The target is an anaerobic ribonucleoside-triphosphate reductase activating protein from unclassified Candidatus Dependentiae, or possibly one domain of it: MYGYIVSTITSFIDVPGKISMSIFFSGCSIRCKDCHNKKLWDIKSGQLTSSDEIIEKIKLNPLVDYVAFMGGEPTDQMDFLIHLCSRIKSELNLPIAVYTGREFEVLPTSLTSVIDLIICGPYKKEFHVGGWPASSNQRIFTKKDEQWNC

The starting design is a 65-residue minibinder: NELKEKVEKAMEIMKKLVEEFKKDPKYKEEAEIMEKALKKIRKLYENGDYEGARKFLRELYDAFT

Backbone model:
Amino acid sequence: MYGYIVSTITSFIDVPGKISMSIFFSGCSIRCKDCHNKKLWDIKSGQLTSSDEIIEKIKLNPLVDYVAFMGGEPTDQMDFLIHLCSRIKSELNLPIAVYTGREFEVLPTSLTSVIDLIICGPYKKEFHVGGWPASSNQRIFTKKDEQWNC
Amino acid sequence: NELKEKVEKAMEIMKKLVEEFKKDPKYKEEAEIMEKALKKIRKLYENGDYEGARKFLRELYDAFT
Repeated sequence: MYGYIVSTITSFIDVPGKISMSIFFSGCSIRCKDCHNKKLWDIKSGQLTSSDEIIEKIKLNPLVDYVAFMGGEPTDQMDFLIHLCSRIKSELNLPIAVYTGREFEVLPTSLTSVIDLIICGPYKKEFHVGGWPASSNQRIFTKKDEQWNC
Repeated sequence: NELKEKVEKAMEIMKKLVEEFKKDPKYKEEAEIMEKALKKIRKLYENGDYEGARKFLRELYDAFT
């Protein structure tokens, strides 16, 4: 399966206490006023990338203990996102974080059933905190015993 | 070989940087993740993957400097 990806990086800050493969989607229909990644709004800022390529990049990075999806808006490529998450779980058995400008309540169970950490809501400069998540209007959802908690 | 020696020196530089971060309690979390990463990189070095170790040492250094 194919989708539009800008980059993959090794990150030490996107999932607290974890070393993540942070994967940046291109394209964003939300386009928050204070977005930190406005250059990623255009889907052409990324390249058409196969799921096999992404899985291989994760396999080749022995430092990572988490996968984080971010960039523009990962949920704008929902089928590709769910496919990647399912393969990462079944083939690599790594936990998964998703950053989204959408609210948790609108996310489908087909996504939330295959991930472990969700950072929801748009970044808003007026609510900025010097930490994680970047603004206080954003909510962090974690999964424990197959149940999401905020 | 030259690559192996460069990696050994870079790991020592990173170890010193970790110790500097440990001196300030407000950087405790950063120091812990840097130390975790350096342990994983040292395993690459011990297994003979000097190119991989060099790549990840640069990424780690750049993330915290």

The site combines the target's nonpolar F12, I19, P62 and L63 with polar T10 and acidic D65. Binder helices 2 and 3 lie against it. Every structure and binding effect described here is predicted by computation rather than measured.

Problem: What happens when the starting binder takes V7A, I33F and K36Y?

Solution: Predicted affinity rises, and this variant becomes the working design. On helix 2, F33 meets the same target residues as isoleucine did (F12, G17, K18 and I19), but with a broader surface. Y36 keeps the contact with target I19, trades a salt bridge to D65 for packing and a hydrogen bond, and loses a backbone hydrogen bond to G17. Removing a positive charge near target K18 may help, though no change is isolated. Position 7, on helix 1, makes no lasting target contact.

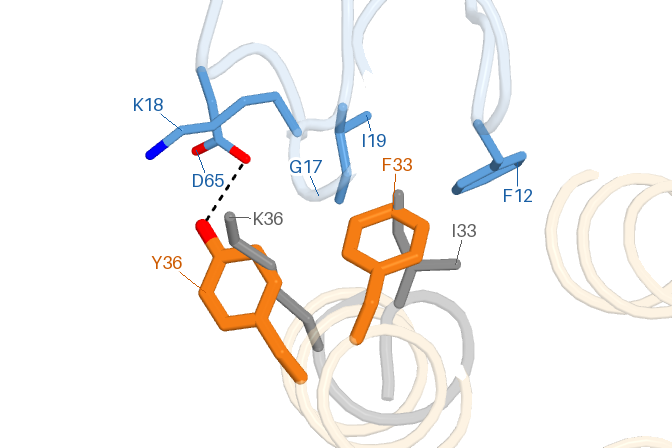
I33F and K36Y near target F12, K18, I19 and D65, with old side chains gray, new ones orange and target residues blue. The close-ups each come from a single predicted structure, whose polar contacts are dashed; a bond that most other predictions lack is treated as absent in the text.

Problem: How does the binder fare with K39R, K43R, E59H and A63T?

Solution: The variant outperforms the working design in silico, and all four changes carry forward. On helix 3, H59 rests against target F12, as glutamate did, and adds a hydrogen bond to the T10 backbone, a plausible source of the gain. Binder position 63 still only grazes target F12 and I13, neither arginine engages the target steadily, and binder I41 loses contact with F12.

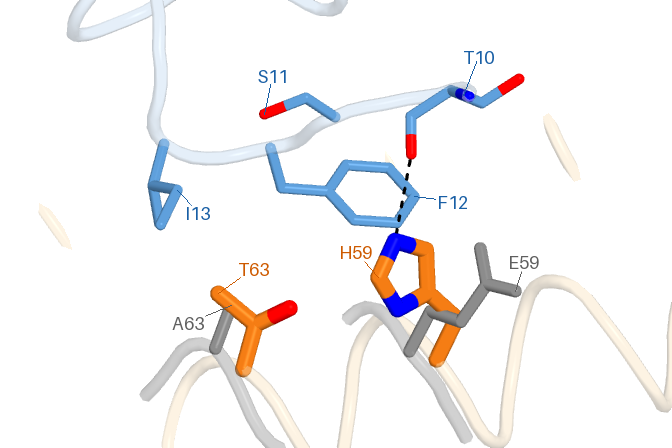
E59H and A63T beside target T10, F12 and I13.

Problem: What follows from F33G, K40N, F56L and H59W in the binder?

Solution: Predicted affinity falls sharply, and no reliable bound arrangement emerges. Glycine removes the ring lying against target F12 and I19, while neutral asparagine cannot reproduce K40's salt bridge to target D65. Either could matter, as could disturbing the contacts of F56 and H59 with target T10.

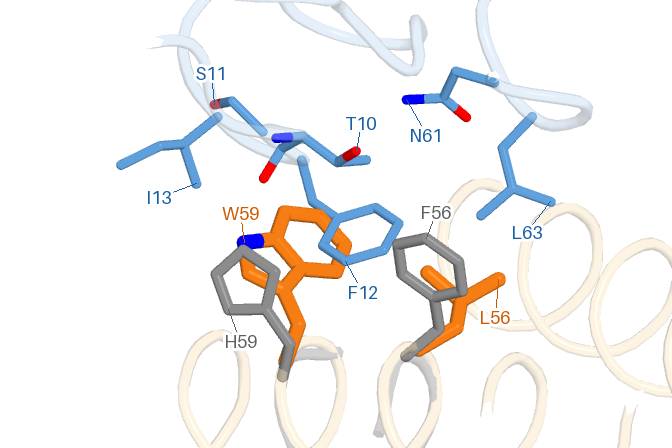
H59W and F56L, overlaid on the earlier pose, near target T10, F12 and L63.

Problem: What does rearranging the binder's charges with Y36K, K40E and H59K do?

Solution: It is predicted to destabilize the complex severely, leaving the binder's placement uncertain. K40 normally lies along target L63, hydrogen-bonds to its backbone and pairs with D65, which glutamate would probably repel. The new lysines also replace rings that contact target I19 and F12.

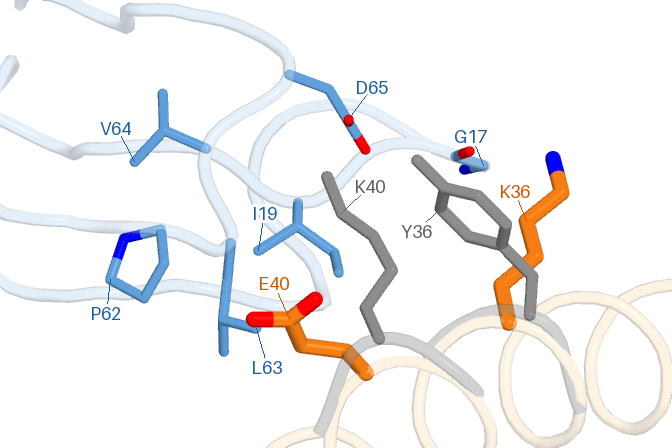
K40E and Y36K, placed on the earlier pose, near target I19, L63 and D65.

Problem: How do F56L, H59I and L60F, all on binder helix 3, compare with the working design?

Solution: The variant underperforms badly in silico. L56 keeps target T10 but loses L63, and I59 keeps target F12 but cannot hydrogen-bond to T10. F60 meets F12 as leucine did. Elsewhere, binder I41 loses L63, L44 shifts from P62 to L63, and F64 gains F12. This rearranged packing apparently does not make up for the losses.

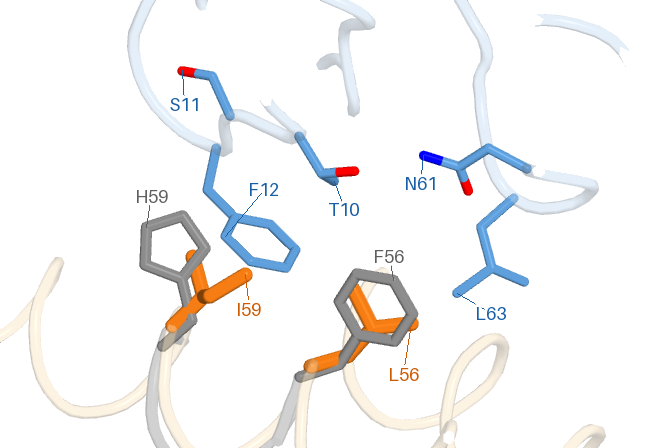
F56L and H59I with target T10, F12 and L63.

Problem: What if the binder carries F33V, K40L, L44N and F56V?

Solution: These changes are predicted to impair binding greatly, and the complex cannot be modelled with confidence. Two interface rings shrink, the charge facing target D65 disappears, and a polar amide replaces the leucine against target P62. Both packing and charge pairing probably suffer.

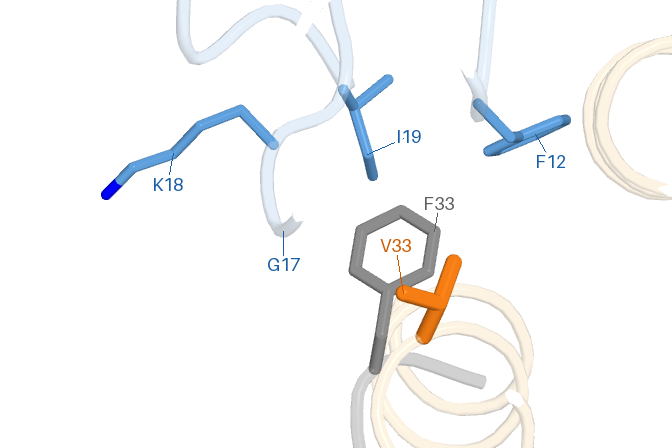
F33V, superimposed on the earlier pose, beside target F12, G17, K18 and I19.

Problem: Where do F33Y, K40D and L60M leave the binder?

Solution: Far below the working design in predicted affinity, with no dependable pose. Tyrosine and methionine are fairly conservative replacements for two residues touching target F12. Aspartate, which puts a negative charge where lysine paired with target D65, is the likelier cause, though it is not tested alone.

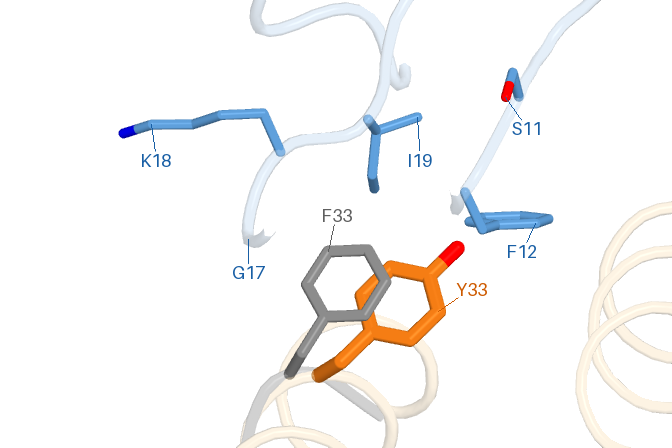
F33Y, laid over the earlier pose, with target F12, G17, K18 and I19.

Problem: What comes of L3W, E5R and M11F on binder helix 1, together with A37V on helix 2?

Solution: The set is predicted to improve binding and becomes the working design. Alanine at 37 touched only target F12, whereas branched valine also reaches I19, perhaps filling space between the two. The helix 1 positions have no persistent target contacts before or after, but could contribute through the binder's fold.

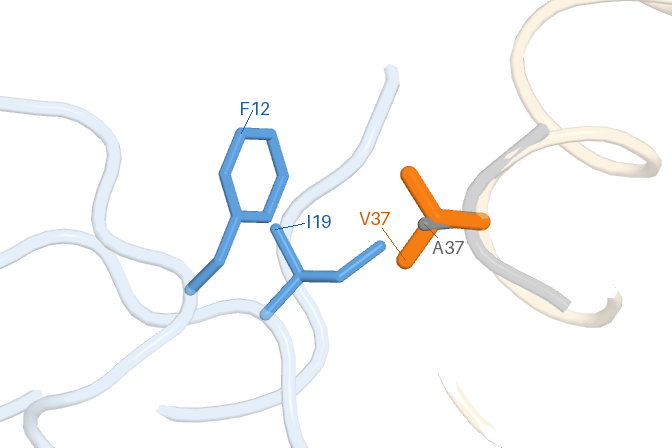
A37V with target F12 and I19.

Problem: How does the binder respond to Y36K, V37A, H59E and T63S?

Solution: Predicted affinity falls. K36 only brushes target G17, giving up tyrosine's contacts with I19 and D65. A37 loses target I19, E59 loses the hydrogen bond to T10, and S63 merely skims F12, against which T63 now sits in the working design. Binder L44 gains target L63, apparently too little to compensate.

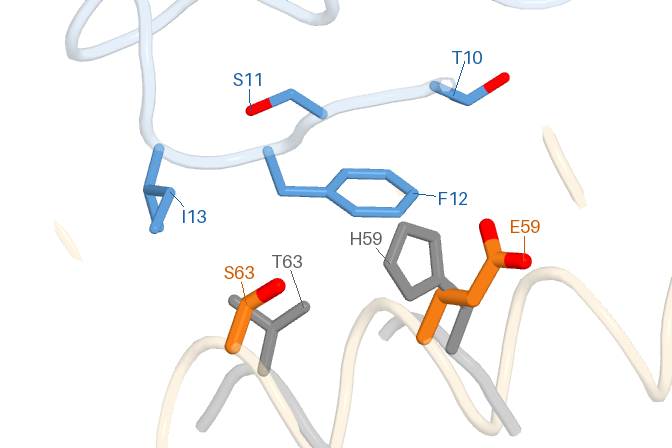
H59E and T63S near target T10, F12 and I13.

Problem: What is the effect of L44P, F56L, H59N and T63E on the binder?

Solution: The variant underperforms by a wide margin in silico, and its docking is unresolved. Proline may distort helix 2 where L44 meets target P62. The other changes shrink two side chains that contact target T10 and put a charge where threonine met nonpolar F12.

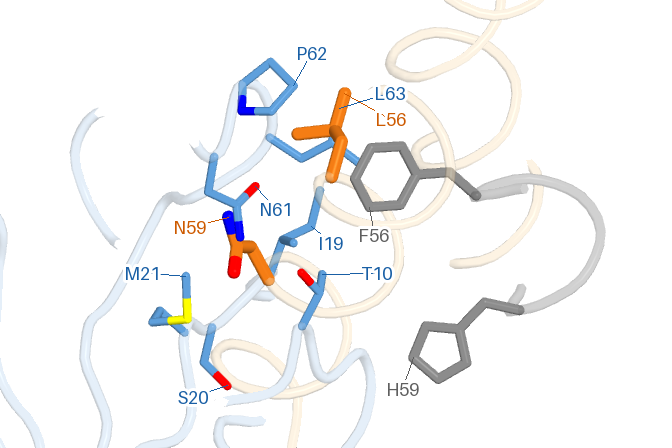
F56L and H59N, overlaid on the earlier pose, near target T10, P62 and L63.

Problem: What do I13K, V37A, F56Y and T63S do for the binder?

Solution: Predicted affinity is essentially unchanged, and the working design stays. Y56 retains target T10 and L63 but loses P62, A37 loses I19, and S63 loosens the contact with F12. Binder position 13 remains off the interface. The contacts do not explain the even result, which cautions against crediting V37 alone for the earlier gain.

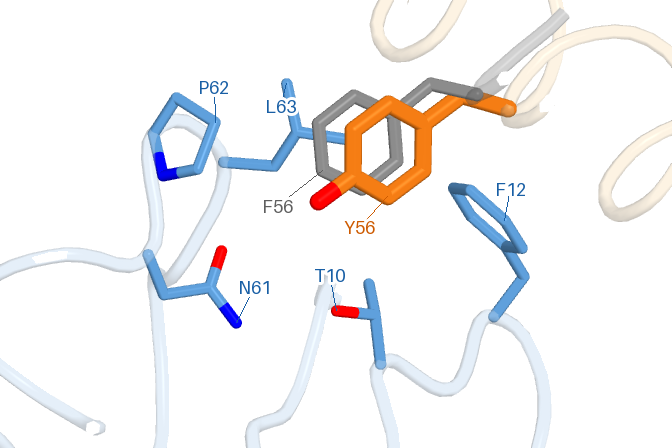
F56Y beside target T10, P62 and L63.

Problem: Suppose the binder takes Y36H, V37E and F56M. What results?

Solution: The changes are predicted to destabilize the complex greatly, and no trustworthy pose remains. Glutamate at 37 would bring a charge against target F12 and I19, where shedding its water is probably costly. Histidine may miss Y36's hydrogen bond to target D65, and methionine lacks the flat face that F56 offers P62 and L63.

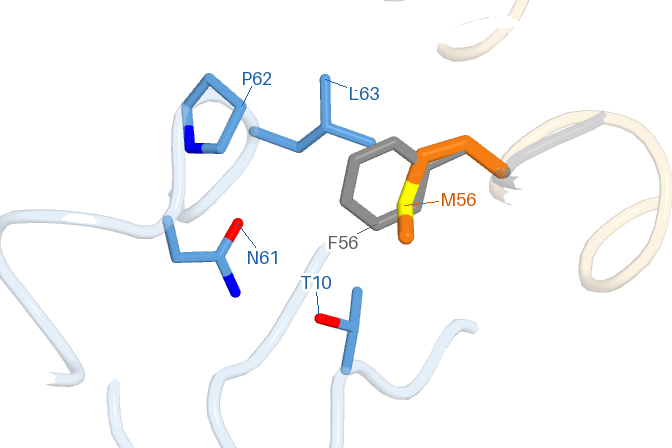
F56M, set onto the earlier pose, with target T10, P62 and L63.

Problem: How does a binder with F33M, K40L, L44R and F56H perform?

Solution: Predicted affinity drops steeply, with no clear binding geometry. Leucine at 40 might still touch target L63 but cannot pair with D65. Arginine and histidine bring polarity to positions facing target P62, and F33's ring is gone, so several causes are plausible.

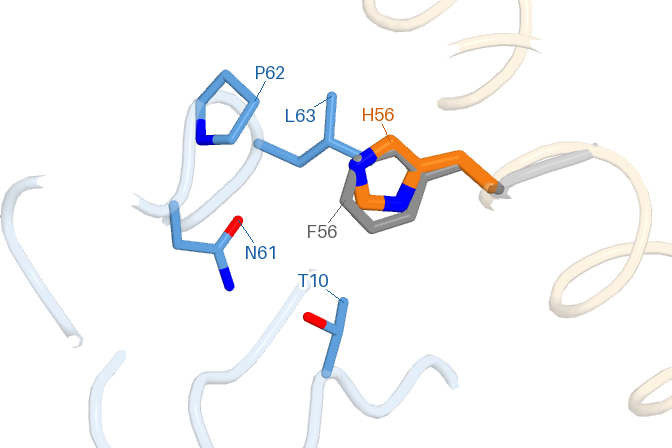
F56H, superimposed on the earlier pose, near target T10, P62 and L63.

Problem: What about F33L, K40N, I41V and H59R in the binder?

Solution: This combination is predicted to impair binding severely, and its new contacts cannot be assigned. Smaller residues at 33 and 41 may loosen the packing against target I19 and L63, respectively. The salt bridge to target D65 is again forfeited, and arginine may not reproduce histidine's bond to T10.

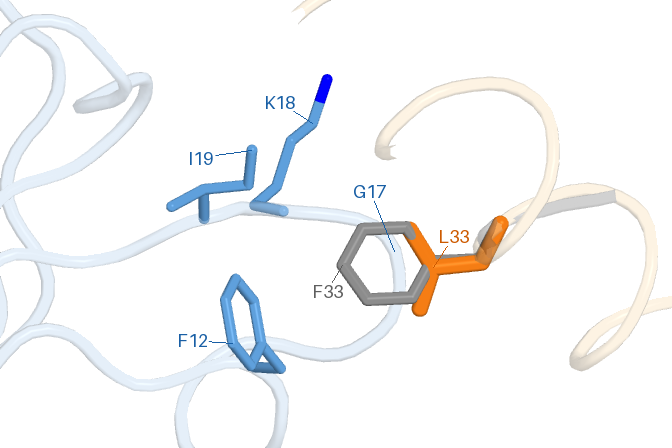
F33L, placed on the earlier pose, near target F12, G17, K18 and I19.

Problem: Which way do the binder changes L44D, L60A and T63L move the prediction?

Solution: The variant underperforms heavily in silico and finds no convincing placement, even with K40 intact. Aspartate puts a charge where leucine met target P62, and alanine removes much of L60's surface against target F12. A larger residue at 63, also facing F12, may fail to compensate or may itself crowd the site.

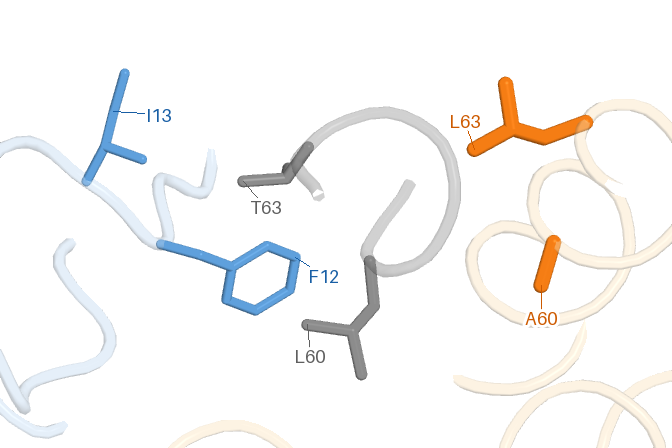
T63L and L60A, laid over the earlier pose, beside target F12 and I13.

Problem: What happens with V37A, R54W, F56Y and H59E in the binder?

Solution: Predicted affinity falls a long way. A37 loses target I19, Y56 loses P62, and E59 keeps F12 but drops the hydrogen bond to T10. Because V37A and F56Y also appear in the variant that came out level, suspicion rests on H59E and R54W. Position 54 has no stable target contact either way, so any effect there is probably indirect.

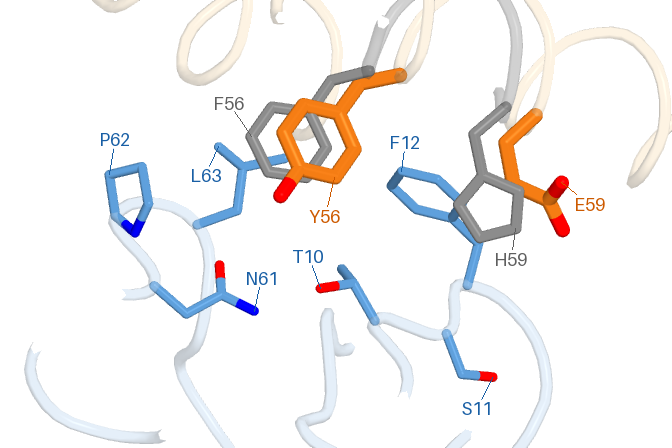
F56Y and H59E with target T10, F12, P62 and L63.

Problem: How do K40N, I41M, H59W and L60F affect the binder?

Solution: They are predicted to destabilize the complex markedly, leaving its geometry in doubt. Asparagine removes the charge that pairs with target D65. Methionine reshapes a contact with target L63, and larger rings at 59 and 60 may crowd target F12.

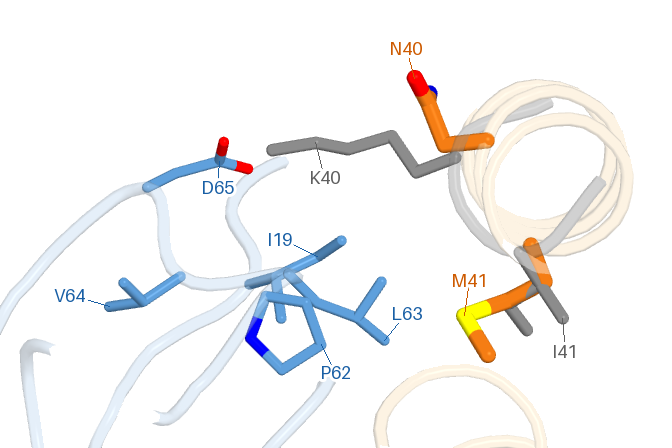
K40N and I41M, overlaid on the earlier pose, near target L63 and D65.

The best design overall carries V7A, I33F and K36Y, then K39R, K43R, E59H and A63T, then L3W, E5R, M11F and A37V. It far outperforms the start in silico, and its interface is modelled with confidence.

Its sequence is: NEWKRKAEKAFEIMKKLVEEFKKDPKYKEEAEFMEYVLRKIRRLYENGDYEGARKFLRHLYDTFT

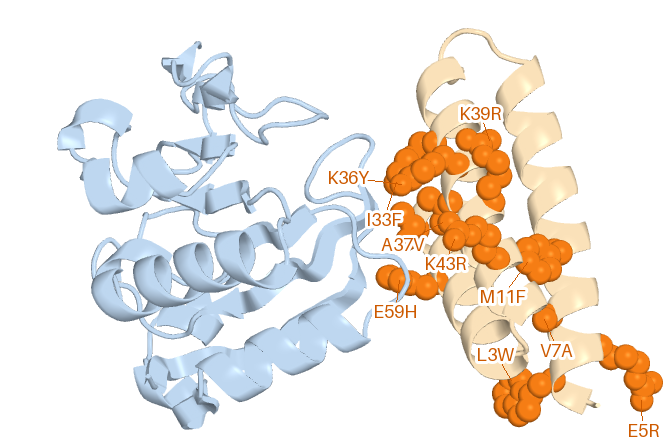
The whole final complex, with the target pale blue, the binder pale orange and side chains that differ from the start as orange spheres.

The predictions favor a binder that covers the target's nonpolar residues and adds a few well-placed polar bonds. Around target F12 and I19, that means aromatic F33 and a small nonpolar residue at 37, with L60 and T63 also covering F12. Around target P62 and L63, it means aliphatic I41 and L44 and a ring at 56, either phenylalanine or, in one combination, tyrosine.

The favored polar residues are binder Y36, hydrogen-bonded to target D65; H59, bonded to the target's T10 backbone; and positively charged K40, which engages both D65 and the L63 backbone. Every variant that replaces K40 loses its reliable pose, although each carries other changes too.

With the same caution about combined changes, the predictions argue against acidic residues at binder positions 37, 40, 44 and 59, against proline within helix 2, and against shrinking the side chains at 33, 56 or 60.